User: A glutamine sits beside a small patch of leucine and valine on my target, a helix-turn-helix transcriptional regulator from Paenibacillus. How does this 87-residue minibinder meet it?

Target sequence: MNNNDDKGYTGVRIKEARELKRLAQEQVAVLVDTSVRHYQRIEAGQDIPNVILALEICRVLEIDPRDVEEWQDSSKRPRRRRSLE

Starting binder: SLEEEEREFEAAESPEEMFRIVWRVFSRYGGGDSELLRILRRMREELREGGLDEEIARELLRALFRRLMRRIRRARGEEEEEEEEEQ

Structure prediction before any mutation:
């Protein structure tokens, strides 16, 4: 069931966006001018890129930075399931 | 010279010609970088098979050339990093 658009909370994962464009991690790292190791950590969610690098990654992969699951702060969407009782 | 290579690269219009210039500069000035060599070999194969979108190929080649030139300039003059043309 892949998200169609609109309402599904479908975040975008960087790895999936890259694979849809058939780009290797090394090619994206070159396009955004960072090291392959740094890009790999960003793609794995282990590092958060600065704003400029984040925007370049999203430009190359043609994704919206607000939808990138690896950079979402849970406070951004009000999906609070915590019952404070 | 590197300046002549830069002018020739800016004038190139096809990804194949752009790749030839990048490869030539790498071969003459950039040896020893095995990661870049692997990227260039992959790109050569993709260009021969025609599976890479042309606009993406051009953007990759521009980025590869910029990265290569920056590495060469750092290896030659460790403190002279200049982008004078823009100012």
């Amino acid at each position: 069931m892949n998200n169609n658009d609109d309402k599904g909370y479908t975040g975008v994962r960087i790895k999936e966006a890259r694979e849809l464009k058939r780009l290797a991690q090394e090619q994206v790292a070159v396009l955004v001018d960072t090291s392959v190791r740094h890009y790999q950590r960003i793609e794995a969610g282990q590092d958060i890129p600065n704003v400029i690098l984040a925007l370049e990654i999203c430009r190359v992969l043609e994704i919206d930075p607000r939808d990138v699951e690896e950079w979402q702060d849970s406070s951004k969407r009000p999906r609070r399931r915590r019952s404070l009782e | 010279s590197l300046e002549e290579e830069e002018r020739e690269f800016e004038a190139a219009e096809s990804p194949e010609e752009m790749f030839r210039i990048v490869w030539r500069v790498f071969s003459r000035y950039g040896g020893g970088d095995s990661e870049l060599l692997r990227i260039l070999r992959r790109m050569r194969e993709e260009l021969r098979e025609g599976g890479l979108d042309e606009e993406i190929a051009r953007e990759l080649l521009r980025a590869l050339f910029r990265r290569l030139m920056r590495r060469i300039r750092r290896a030659r003059g460790e403190e002279e990093e200049e982008e004078e043309e823009e100012q």

Model: That glutamine, Q27, hydrogen-bonds to E46 on binder helix 3. Binder helix 4 covers the target's L23, V30 and L31 and forms salt bridges with its R59 and D33. All structures and binding effects here come from computational prediction, not laboratory measurement. Each variant is built on the incumbent, the best design so far, and compared with it.

User: Binder R42 grazes target A24 and Q27, and binder I56 rests on target L23. Which way do R42S and I56L shift affinity?

Model: Upward; predicted affinity rises, and this becomes the incumbent. S42 has no steady partner, L56 stays on L23, and binder E59 slips off target L31. Leucine may fit L23 better, but neither change is isolated.

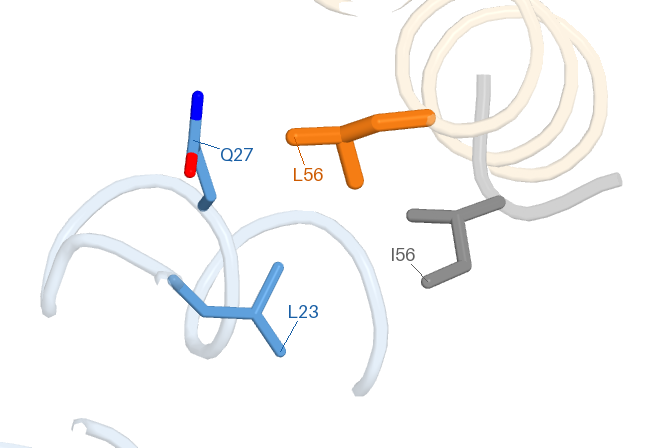
I56L near target L23 and Q27, with the old side chain gray, the new one orange and target residues blue. These views use one predicted model apiece and draw its polar contacts as dashes; only those that persist from model to model count as bonds in the text.

User: On helix 4, L64 touches target V30 and R70 pairs with target D33. What do L64I and R70H mean for engagement?

Model: Much weaker engagement is predicted, so both are dropped. No reliable pose emerges. Histidine is shorter than arginine and mostly neutral, so a lost salt bridge is one possible cause.

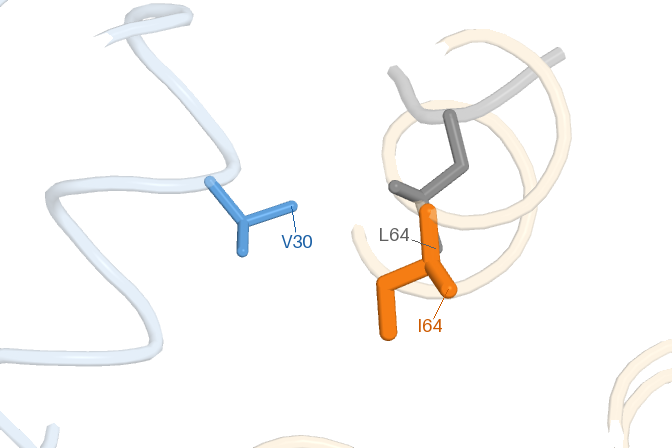
L64I beside target V30.

User: Binder L56 sits on target L23, while E59 only brushes target L31. Would a variant with L56I and E59Q lose grip?

Model: Yes, its modelled grip loosens, and the incumbent stays. Both positions keep the same contacts, which leaves the drop unexplained. Altered branching at 56 or the missing charge at 59 could contribute.

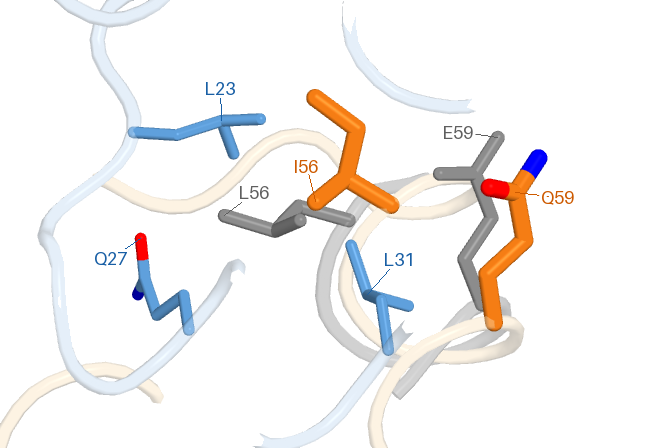
L56I and E59Q with target L23, Q27 and L31.

User: Binder I39 lies against target V30, while loop residue L52 and helix residue E59 skim target Q27 and L31, respectively. Where do I39N, L52P and E59G move affinity?

Model: In neither direction; predicted affinity is about the same, and the changes are not kept. The pose differs, however: N39 hydrogen-bonds to the backbone of target I48, P52 meets target V51, and G59 grazes target W71. A similar result in another pose says little about what the original interface tolerates.

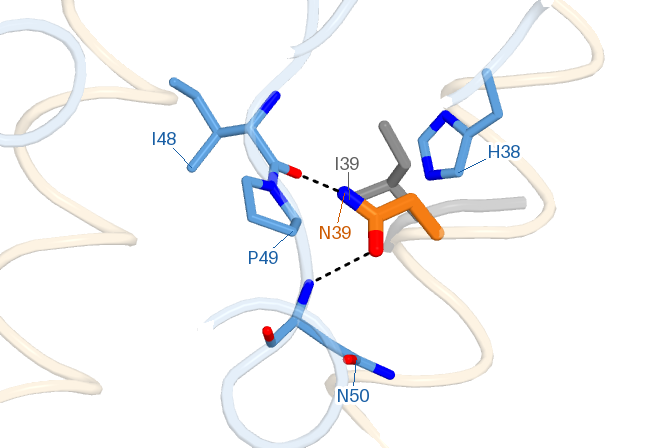
I39N near target H38, I48, P49 and N50, with the old binder laid onto the new pose.

User: With binder L56 on target L23 and E59 just reaching target L31, how do L56F and E59Y affect engagement?

Model: It is expected to be far weaker, so the incumbent holds. The binder has no dependable placement. Two aromatic rings a helical turn apart may be too bulky for this patch.

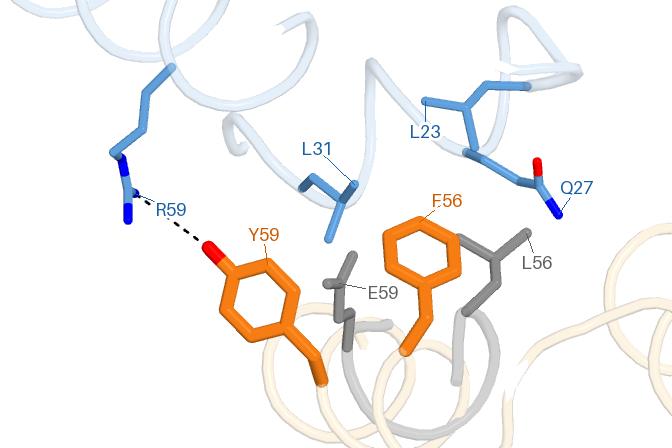
L56F and E59Y with target L23, Q27, L31 and R59.

User: Binder I39 and A63 contact target V30 and L31, respectively, and E46 now only brushes target Q27. Would I39L, E46I and A63Y loosen the grip?

Model: Yes, greatly, according to the prediction, and none is carried forward. With no trustworthy pose, the cause is uncertain. Tyrosine may not fit where alanine does, and isoleucine offers Q27 no side-chain hydrogen bond.

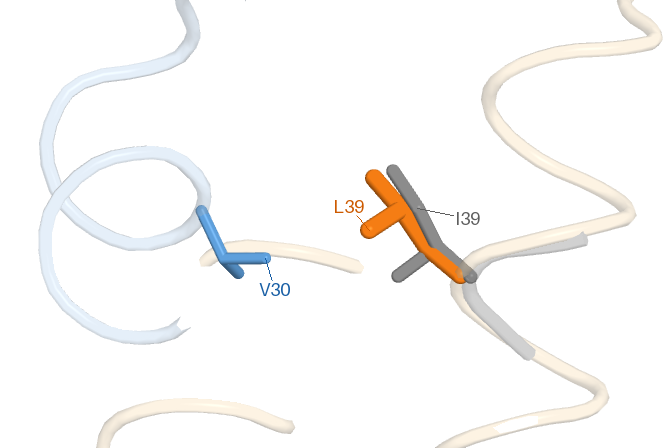
I39L beside target V30, with the variant laid onto the earlier design's pose.

User: Binder I39 and A63 have those same partners, and R67 on helix 4 lies against target D33 in a salt bridge. Which way do I39Y, A63E and R67Q shift affinity?

Model: Sharply downward in the prediction, leaving the incumbent in place. Again no pose is convincing. A charge beside nonpolar L31, extra bulk at 39 and the loss of an ion pair are all plausible costs.

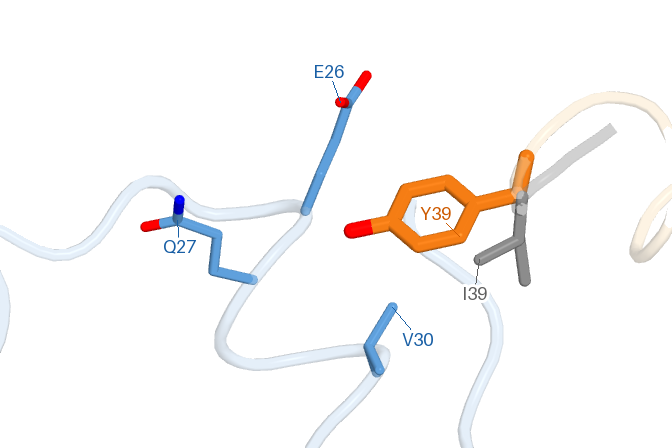
I39Y near target E26, Q27 and V30, with the variant laid onto the earlier design's pose.

User: Along helix 3, I39 touches target V30, S42 has no steady partner, and E46 skims target Q27. What follows for engagement from I39L, S42R and E46Q?

Model: Much stronger engagement is predicted, making this the incumbent. L39 spans target E26 and V30, R42 lies along target A24 and Q27, and Q46 hydrogen-bonds to Q27 and the backbone of target R22. On helix 4, L56 gains target K21, while E59 regains target L31 and its salt bridge to target R59. Glutamine can donate hydrogen bonds as well as accept them, which may help seat the helix, though the three changes share the credit.

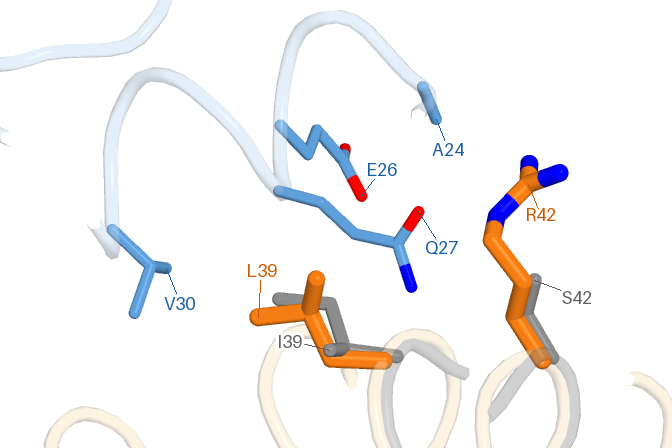
I39L and S42R near target A24, E26, Q27 and V30, with the old binder laid onto the new pose.

User: Binder R42 now covers target A24 and Q27, and loop residue G51 grazes target R22. Would an R42M and G51H variant lose grip?

Model: Yes, its computed grip loosens, so it is set aside. M42 keeps both partners, and H51 rests against R22 and hydrogen-bonds to it, so the contacts do not explain the decline. Arginine's charge or glycine's backbone freedom may matter.

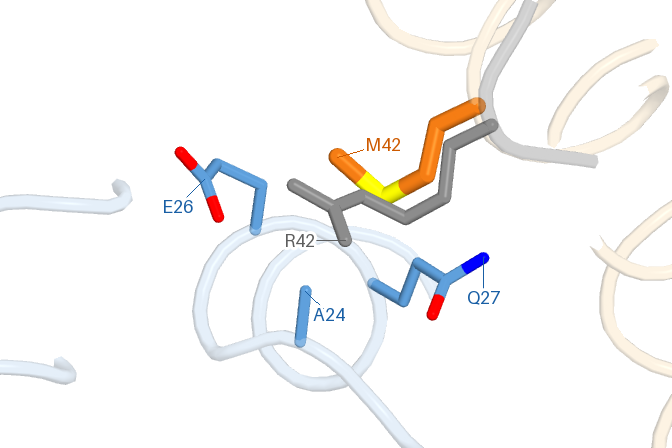
R42M with target A24, E26 and Q27.

User: In the binder loop, G51 brushes target R22 and L52 skims target K21, R22 and L23. Binder R67 now leans on target V30. Where do G51A, L52G and R67H take affinity?

Model: Far downward, by prediction, and the incumbent stands. Neither loop position keeps a steady contact, H67 hardly reaches V30, and binder R42 loses target Q27. Moving the glycine may reshape the loop, while histidine may be too short at 67.

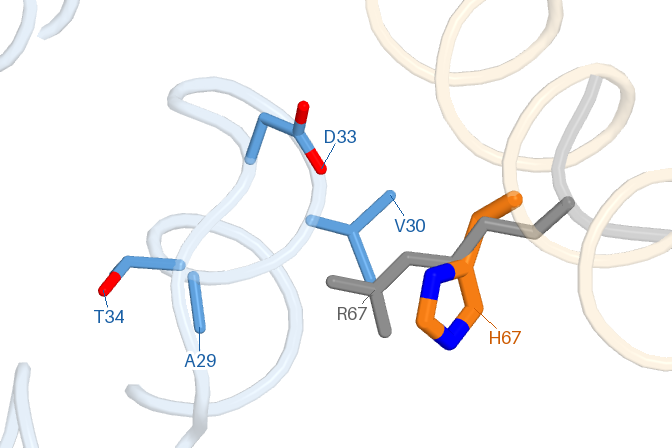
R67H with target A29, V30, D33 and T34.

User: Binder G51 grazes target R22, E59 engages target L31 and R59, and L60 covers target Q27, V30 and L31. What do G51N, E59R and L60M do to engagement?

Model: Weaker engagement is expected, so none is kept. M60 retains its partners, but N51 has no steady one, and the new arginine only skims target L31 and V60. The pose shifts: binder R42 trades target A24 and Q27 for E26, and Q46 loses its bond to the target backbone. A positive charge facing target R59 plausibly turns attraction into repulsion.

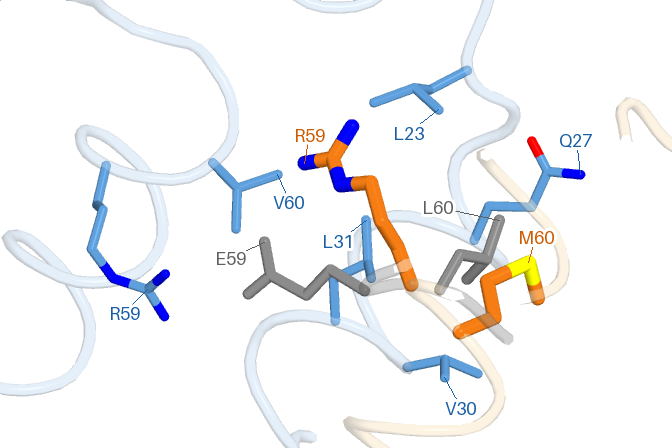
L60M and E59R with target L23, Q27, V30, L31, R59 and V60.

User: On helix 3, E35 just reaches target V36. On helix 4, L60 covers target Q27, V30 and L31, and L64 touches V30. Would E35L, L60I and L64I cost grip?

Model: No, the modelled grip tightens, and this becomes the incumbent. L35 settles against target E26 and V36. I60 keeps Q27 and L31, I64 only brushes V30, and binder A63 gains L31. Leucine at 35 may extend the nonpolar face, though it is not isolated. L64I is tolerated here, which casts suspicion on R70H in the earlier pair.

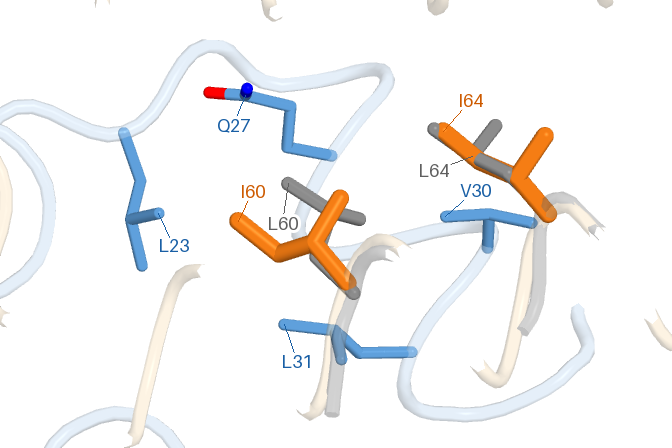
L60I and L64I with target L23, Q27, V30 and L31.

User: Binder Q46 bonds to target Q27 and the R22 backbone, and A63 nestles against target V30 and L31. Which way do Q46D and A63R shift affinity?

Model: Downward; predicted affinity falls steeply, and the incumbent remains. D46 keeps only the Q27 bond, although binder R42 picks up the R22 backbone. R63 keeps both partners and bonds to the L31 backbone. These new bonds may not repay shortening residue 46 and pressing a large charged residue onto a nonpolar patch.

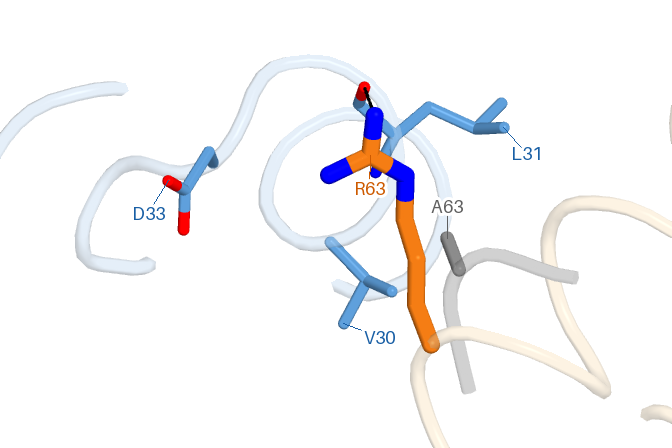
A63R with target V30, L31 and D33.

User: Neither E6 on binder helix 1 nor E86 in its tail steadily touches the target. What do E6H and E86P mean for engagement?

Model: Essentially no difference is predicted, and neither is adopted. The new residues also lack steady contacts, which probably explains why they matter so little.

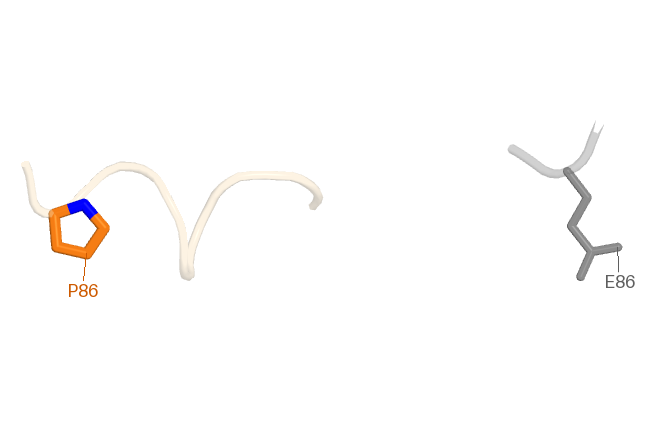
E86P with the old binder laid onto the new pose and no target residue close enough to draw.

User: Binder L39 spans target E26, Q27 and V30, G51 brushes target R22, and E59 engages target L31 and R59. Would L39I, G51Q and E59H loosen the grip?

Model: Yes, a looser grip is expected, so the incumbent stays. I39 keeps E26 and V30 but loses Q27, Q51 still only brushes R22, and H59 touches L31 without the salt bridge. Reduced packing and the missing ion pair may both contribute.

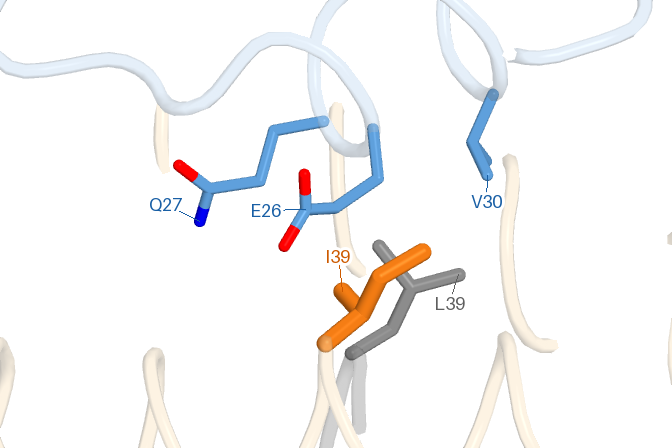
L39I with target E26, Q27 and V30.

User: Binder L35 meets target E26 and V36, R42 covers target A24 and Q27, and E59 engages target L31 and R59. Where do L35F, R42L and E59D move affinity?

Model: Far downward in the prediction, so they are discarded. F35 adds target V30, but L42 loses A24, and D59 scarcely touches L31 and forms no salt bridge. Aspartate keeps the charge, suggesting that the bridge also needs glutamate's reach.

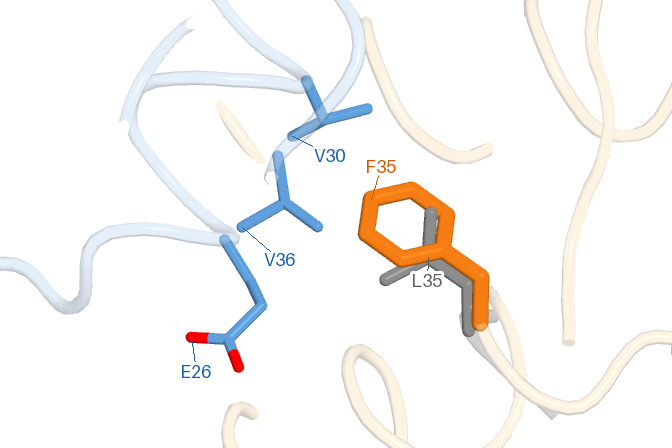
L35F with target E26, V30 and V36.

User: Which design comes out best overall?

Model: The one carrying E35L, I39L, E46Q, I56L, L60I and L64I, with R42 restored. It is predicted to bind far better than the start, with a confidently modelled interface.

Final binder: SLEEEEREFEAAESPEEMFRIVWRVFSRYGGGDSLLLRLLRRMREQLREGGLDEELAREILRAIFRRLMRRIRRARGEEEEEEEEEQ

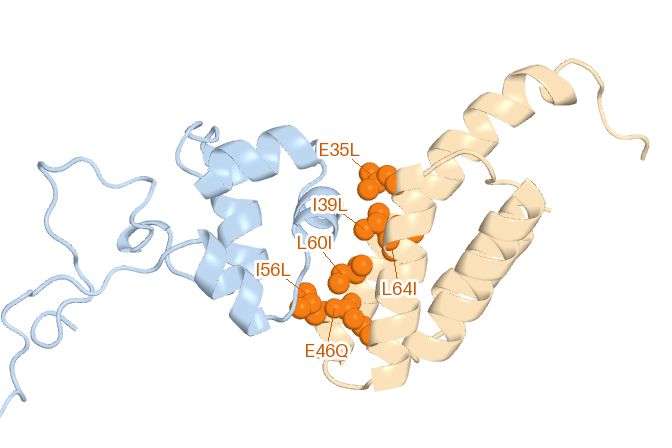
The whole final complex, with the target pale blue, the binder pale orange and side chains that differ from the start as orange spheres.

User: What does this target want from a binder?

Model: The predictions favor two helices presenting medium-sized aliphatic side chains, though changes made together leave individual roles inferred. On helix 3, L35 and L39 cover target E26, Q27, V30 and V36. On helix 4, L56 and I60 cover target K21, L23, Q27 and L31, while small A63 fits against V30 and L31.

They also favor long polar side chains around that core: R42 along target A24 and Q27, Q46 bonding to target Q27 and the R22 backbone, and E59 reaching target R59. They disfavor variants with bulky or charged residues at binder position 63, aromatic rings in the core, a shortened or reversed charge at 59, or replacements for G51, R67 or R70.